# Fitting a helical minibinder to a bacterial nucleotidyltransferase domain

This site asks a binder to cover hydrophobic side chains that lie among charged groups and exposed backbone, mostly in loops. Burying the former pays only if the latter keep their water or find new partners. The target is a bacterial polymerase beta nucleotidyltransferase domain-containing protein, and the binder is an 89-residue minibinder that meets it with helices 3 and 4. The structures and every effect reported here come from computational prediction rather than measurement.

Target sequence: MALAKLDVKPEEWKAISQILKTYAPLYEVWAFGSRVRGKAKQFSDLDLVIITHQALSLSEYAILKEAFDESDLPFKVDIVVDWAATSVASREIIKANKMIVQSAQNKIGKN

Starting binder: PSFRELAERAREAFERGDAGRVRGLLREVGAHIRAMAPVDPAIGAMVEENLAAAEDAVDDPDAPLSKFEFIERQLVKNWRRLEEKRRAQ

Predicted structure:
Amino acid sequence: MALAKLDVKPEEWKAISQILKTYAPLYEVWAFGSRVRGKAKQFSDLDLVIITHQALSLSEYAILKEAFDESDLPFKVDIVVDWAATSVASREIIKANKMIVQSAQNKIGKN
Amino acid sequence: PSFRELAERAREAFERGDAGRVRGLLREVGAHIRAMAPVDPAIGAMVEENLAAAEDAVDDPDAPLSKFEFIERQLVKNWRRLEEKRRAQ
Repeated sequence: MALAKLDVKPEEWKAISQILKTYAPLYEVWAFGSRVRGKAKQFSDLDLVIITHQALSLSEYAILKEAFDESDLPFKVDIVVDWAATSVASREIIKANKMIVQSAQNKIGKN
Repeated sequence: PSFRELAERAREAFERGDAGRVRGLLREVGAHIRAMAPVDPAIGAMVEENLAAAEDAVDDPDAPLSKFEFIERQLVKNWRRLEEKRRAQ
């Protein structure tokens, strides 16, 4: 399921998905860039975007970034946190080659 | 010099663009890793992977300092885990 087209190892996917579930559980998150387009090298960054109407707060971003930095991932994770301010052109490029790695949640106090 | 000292010197050399110096320092780091990795093969493999990432970054003319700094932090973190395992033995 989540392994279909994202160019990461199964153990790396497990770490990524757990970090997102723990620290950004309510947000829809997309992967994009080289690891989705089949152009990744071994140590290419992982590009993520948090799909929101408002940018993540500085504290939310810092917690998420630290979790990735403290993980066993061998590559850097780059997170776009202000989807709403992203240009129309950039959003279209990202949409064209995205993989949804976490769906948004609507229930308060769960997950 | 200590493993952490070698890693710091490598970051500084990378920042000033001295790839030859970085490669030399990474070879010394590699020697420490080979000596220590048997203490815990799983953690040793992670440290070796961090070293490979650093070598790849040196060979990439577009790799920014921030990427090398990330790799250095992972390298030092996993080395520390390996040292802790050795002390427990």

Each step changes the template, meaning the best binder so far, and is judged against it.

## The contacts at the target's phenylalanines

The first step is F70E, in helix 4, where the binder's Phe70 rests against target Phe75 and Lys76. The F70E form is predicted to perform far worse than the template. No reliable complex emerges, probably because a carboxylate is a poor substitute for a ring on this surface.

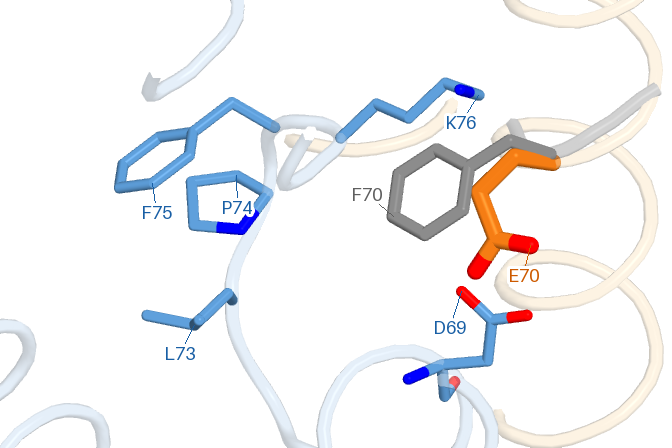
F70E overlaid on the template's pose near target Phe75 and Lys76, with the old side chain gray, the new one orange and target residues blue. Only one of the repeated predictions is pictured each time, with dashes for its possible hydrogen bonds; only those that persist from model to model count as bonds in the text.

In helix 3, A52F enlarges an alanine that touches target Phe43. Taken alone, this variant is expected to bind about as tightly as the template, and it is not kept. Phe52 meets the same residue, so the position seems to tolerate bulk without profiting from it.

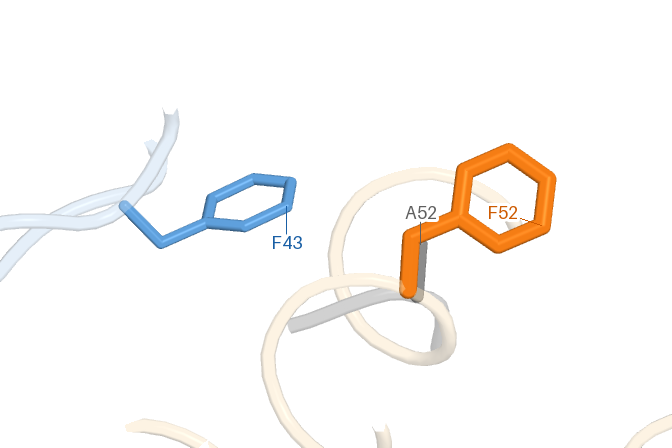
A52F beside target Phe43.

F70V puts a small, branched hydrophobe in place of the ring lying on target Phe75 and Lys76. The predicted effect on binding is a large reduction. The binder cannot be placed with confidence, which suggests that this position needs an aromatic ring's reach or flat face as well as its hydrophobicity.

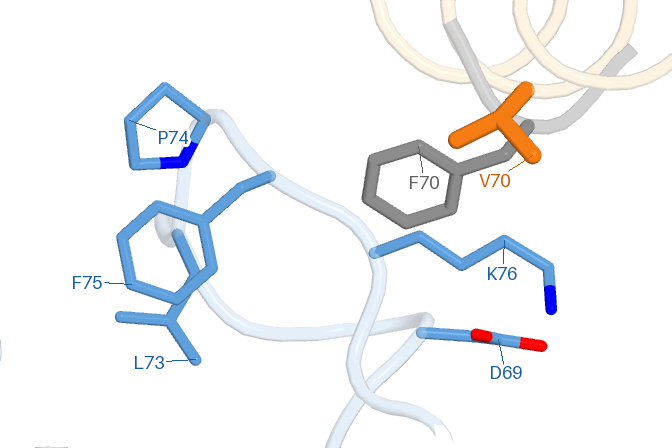
F70V overlaid on the template's pose, with target Pro74, Phe75 and Lys76.

## The acidic stretch around target Asp72

M46L changes the helix 3 methionine that leans on target Asp72. Predicted affinity increases greatly, and this variant becomes the template. Leu46 keeps the same partner, while binder Lys77 gains a hydrogen bond to the backbone of target Asp69. The less flexible leucine may seat the helices better against this stretch.

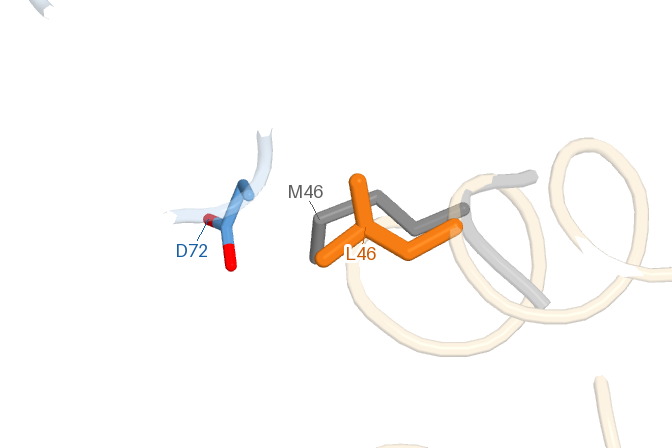
M46L next to target Asp72.

K77Y replaces that helix 4 lysine, which now hydrogen-bonds to the backbone of target Asp69, Glu70 and Ser71. In the prediction, the variant falls far short of the template and has no dependable pose. A target helix gives way to a loop here, and an ammonium group probably serves its free carbonyls as tyrosine cannot.

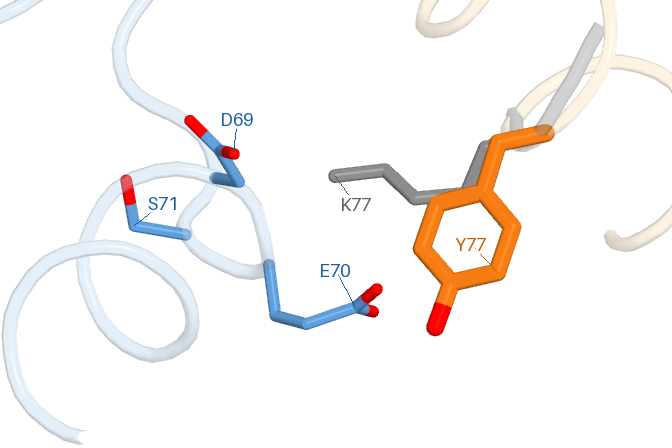
K77Y overlaid on the template's pose, with target Asp69, Glu70 and Ser71.

L46S swaps the leucine against target Asp72 for a small polar residue. As modelled, it seems strongly unfavorable to binding. Ser46 only grazes Asp72, so the position apparently needs enough hydrocarbon to span the gap, even though its partner is charged.

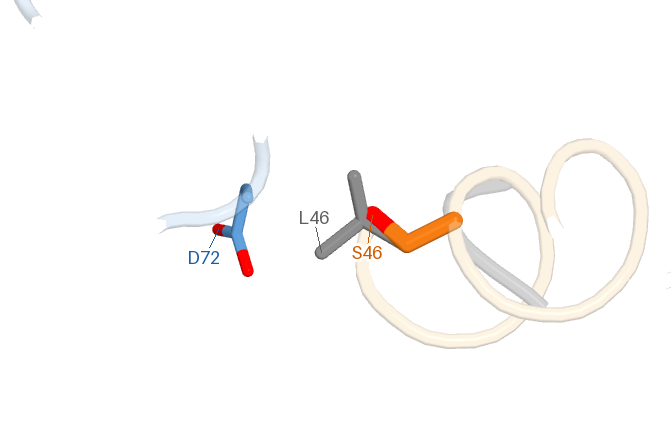
L46S beside target Asp72.

## The surface from target Phe43 to Lys76

A53V adds two methyl groups to a helix 3 alanine in contact with target Phe43. This form is computed to perform far worse than the template. No convincing docking results; the space may be too tight for valine, which is also a poorer helix former.

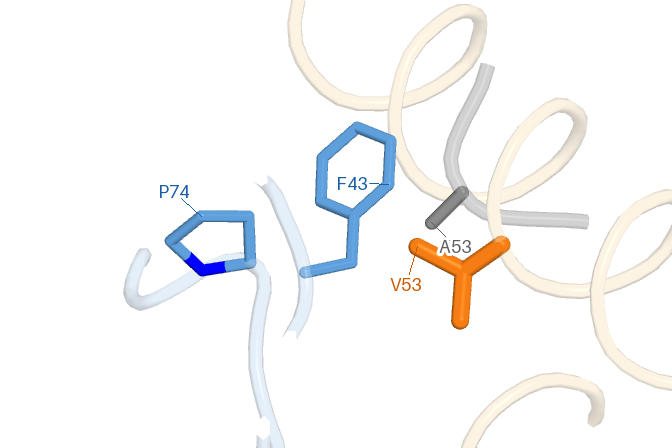
A53V with target Phe43 and Pro74.

A53W places an indole where the same alanine meets target Phe43. By prediction, the variant may well bind far less tightly than the template. Its placement is again uncertain, consistent with a close approach that leaves room for little more than a methyl group.

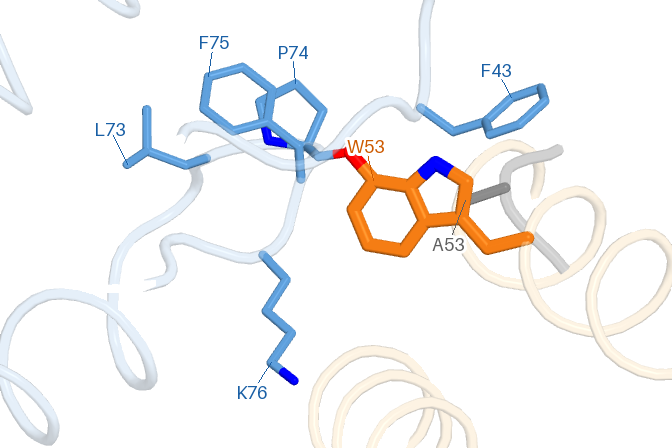
A53W with target Phe43 and Leu73 through Lys76.

The next step pairs E55F, at a helix 3 position with no lasting target contact, with F70W, at the ring on target Phe75 and Lys76. The predicted effect is an improvement, and both changes enter the template. Trp70 keeps those partners, reaches target Pro74 and hydrogen-bonds to target Asp69, while Phe55 finds no steady partner. Binder Lys77 loses its bond to the target's Glu70 backbone, and binder Glu49 no longer sits near the like charge of target Glu12. The indole, a broad ring with a hydrogen-bond donor, is a plausible explanation, but neither change is tested alone.

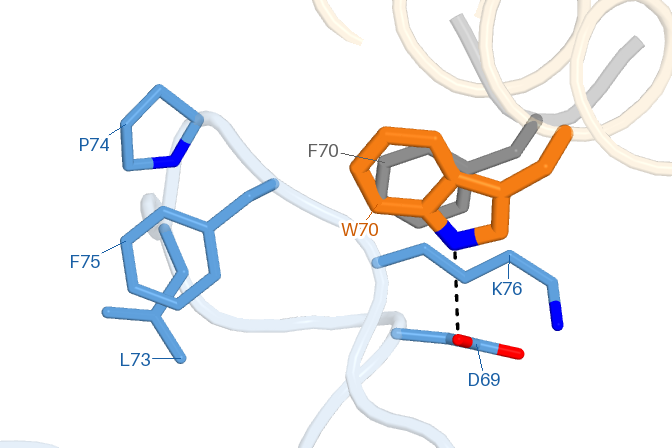
F70W among target Asp69, Pro74, Phe75 and Lys76.

## The target loops at Asp45 and Asp72

E49T and K67Y also come together. Binder Glu49, in helix 3, lies against target Phe43 and Pro74; Lys67, in helix 4, hydrogen-bonds to the Phe43 backbone and forms a salt bridge with target Asp45. Predicted affinity decreases sharply from the template's. There is no trustworthy pose, and this step cannot separate the two effects.

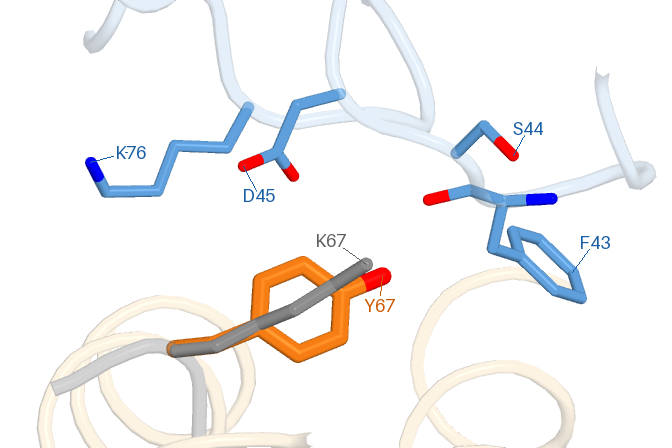
K67Y, from the paired change, overlaid on the template's pose near target Phe43 and Asp45.

K67Y by itself replaces the lysine linked to target Phe43 and Asp45 and leaves Glu49 in place. The modelled binder underperforms the template by a wide margin. It too lacks a well-defined pose, so this change suffices for a large loss, presumably because tyrosine cannot supply the salt bridge.

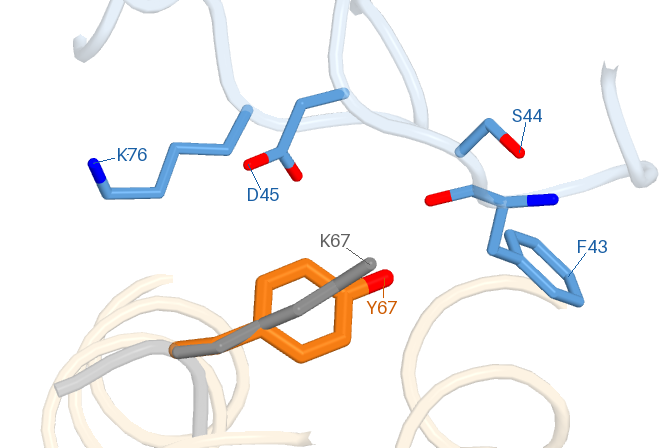
K67Y alone, overlaid on the template's pose near target Phe43, Ser44 and Asp45.

K77Y returns in the Trp70 template, where the lysine bonds to the backbone of target Asp69 and Ser71. It again appears highly unfavorable to predicted binding. The complex is poorly defined, suggesting that the added tryptophan contacts cannot stand in for these bonds.

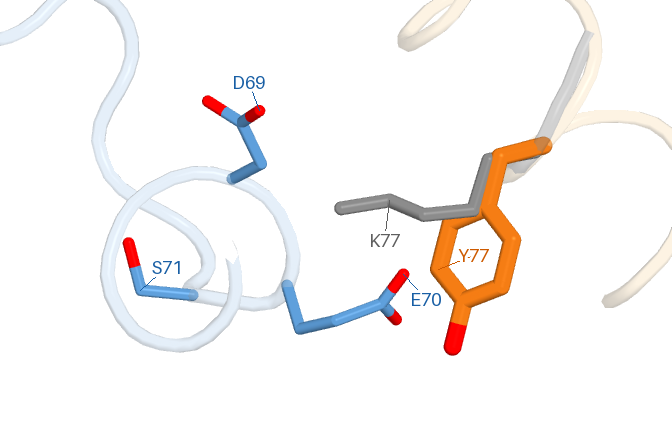
K77Y overlaid on the current template's pose, with target Asp69 through Ser71.

L46M restores methionine where leucine touches target Asp72. This form is predicted to perform worse than the template, so leucine stays. Met46 still contacts Asp72, and the contacts alone do not explain the difference, but the preference for leucine now holds in two backgrounds.

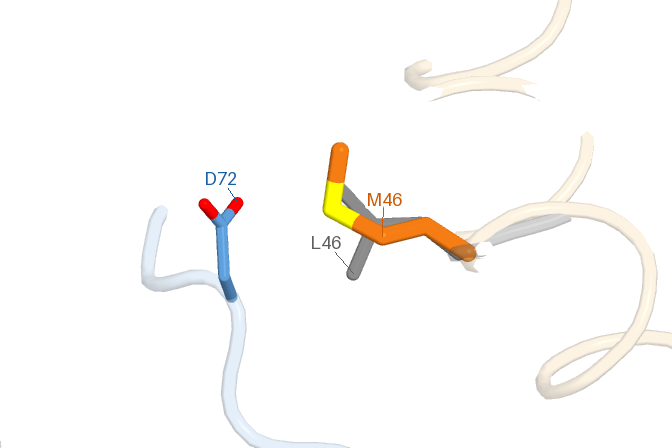
L46M against target Asp72.

K77Q offers a neutral amide in place of the lysine bonded to the target backbone at Asp69 and Ser71. This variant is expected to bind far less tightly than the template, and no clear binding mode appears. Since glutamine can also donate hydrogen bonds, lysine's charge or length is probably what matters.

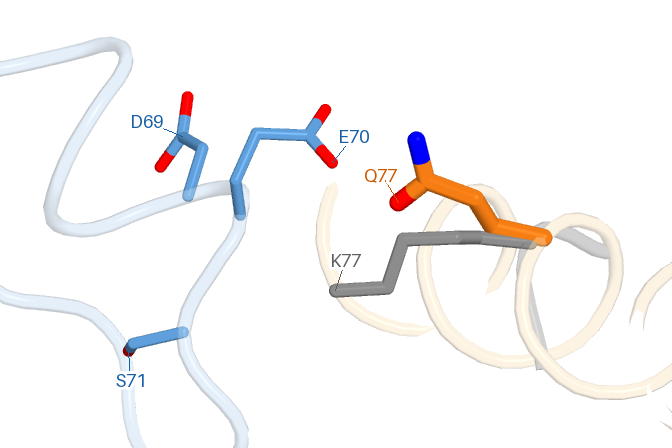
K77Q overlaid on the template's pose near target Asp69 and Ser71.

## Around target Phe43 and Lys65

E49L removes the charge from the side chain lying on target Phe43 and Pro74. The computed effect on binding is an improvement, and Leu49 joins the template. It touches the same two rings, which likely suit a hydrocarbon better than a carboxylate that must shed water.

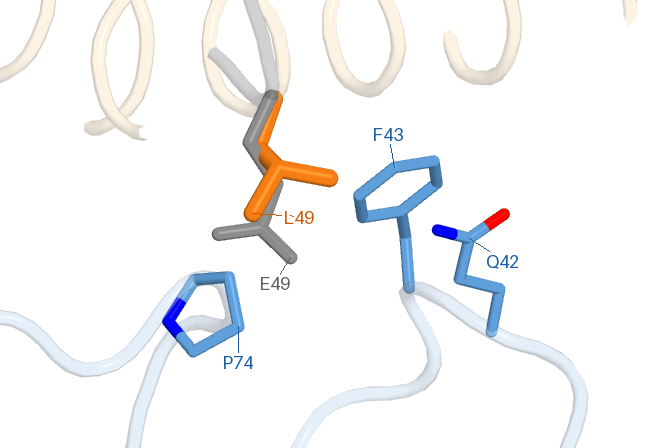
E49L with target Gln42, Phe43 and Pro74.

A53V and D56F together alter two helix 3 residues that touch target Phe43. Modelled affinity falls steeply relative to the template. Both new side chains still meet Phe43, and Phe56 also reaches target Lys41, so an added contact is no guarantee of a gain. Valine's earlier result could account for the loss, leaving the part played by Phe56 unresolved.

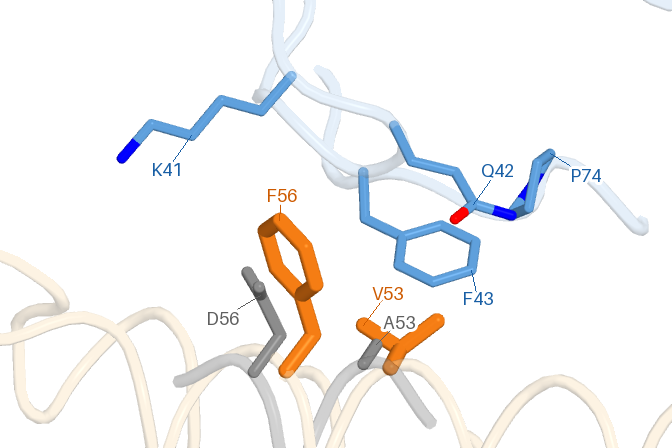
D56F and A53V with target Lys41, Phe43 and Pro74.

R73E reverses the charge of a helix 4 arginine that sits close to another positive residue, target Lys65. In the prediction, the binder greatly underperforms the template and has no reliable pose. That charge pairing does not explain the result. One possibility is that glutamate is repelled by the target's nearby acidic stretch, including Asp69.

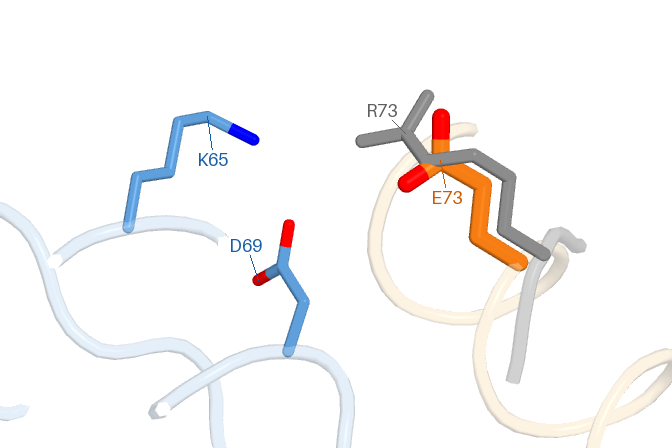
R73E overlaid on the template's pose, with target Lys65 and Asp69.

D56L exchanges the aspartate beside target Phe43 for a hydrophobe of similar shape. It seems strongly unfavorable to computed binding, and the template stands. Leu56 still touches Phe43, so the contacts give no clear reason; perhaps this position needs a polar group facing water.

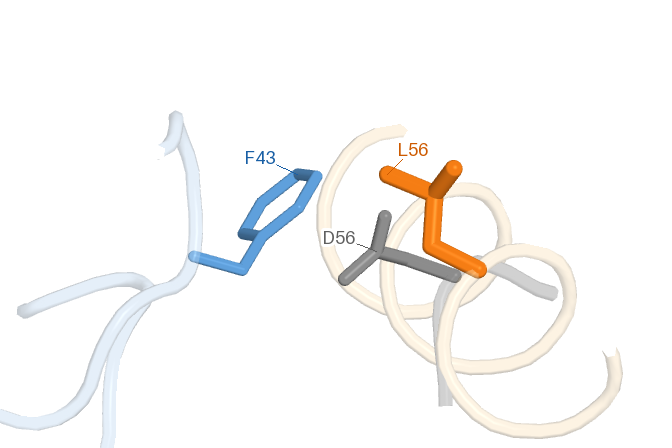
D56L beside target Phe43.

## The interface as a whole

The best design carries M46L, E49L, E55F and F70W. It is predicted to bind far better than the starting binder, with a confidently modelled interface.

Its sequence: PSFRELAERAREAFERGDAGRVRGLLREVGAHIRAMAPVDPAIGALVELNLAAAFDAVDDPDAPLSKFEWIERQLVKNWRRLEEKRRAQ

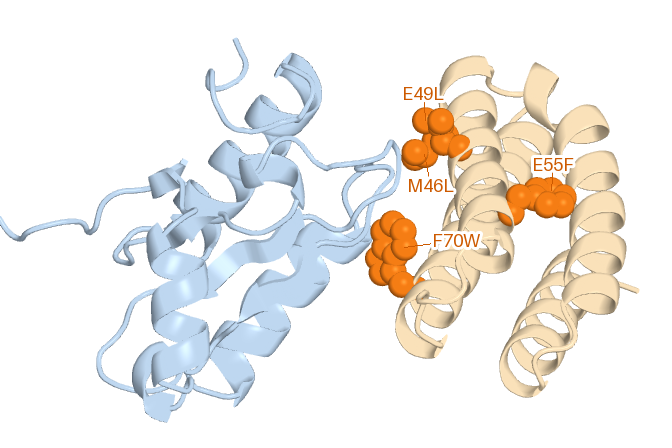
The whole final complex, with the target pale blue, the binder pale orange and the side chains that differ from the start as orange spheres.

On binder helix 3, the predictions favor leucine at 46 against target Asp72 and leucine at 49 over target Phe43 and Pro74. Around Phe43, they favor keeping the binder's small Ala53 and polar Asp56, while position 52 accepts alanine or phenylalanine.

On helix 4, they favor a large aromatic at 70 over target Phe75 and Lys76; the best design has tryptophan, tested only together with Phe55. They also favor lysine at 67 for target Asp45 and the Phe43 backbone, lysine at 77 for the target backbone at Asp69 and Ser71, and arginine over glutamate at 73. Binder Gln74 bonds to the target's Asp69 backbone and binder Arg81 pairs with target Asp72, though neither is varied.

What the predictions disfavor is losing the ring at 70, shrinking 46, enlarging 53, making 56 hydrophobic, or giving up the positive side chains at 67, 73 and 77.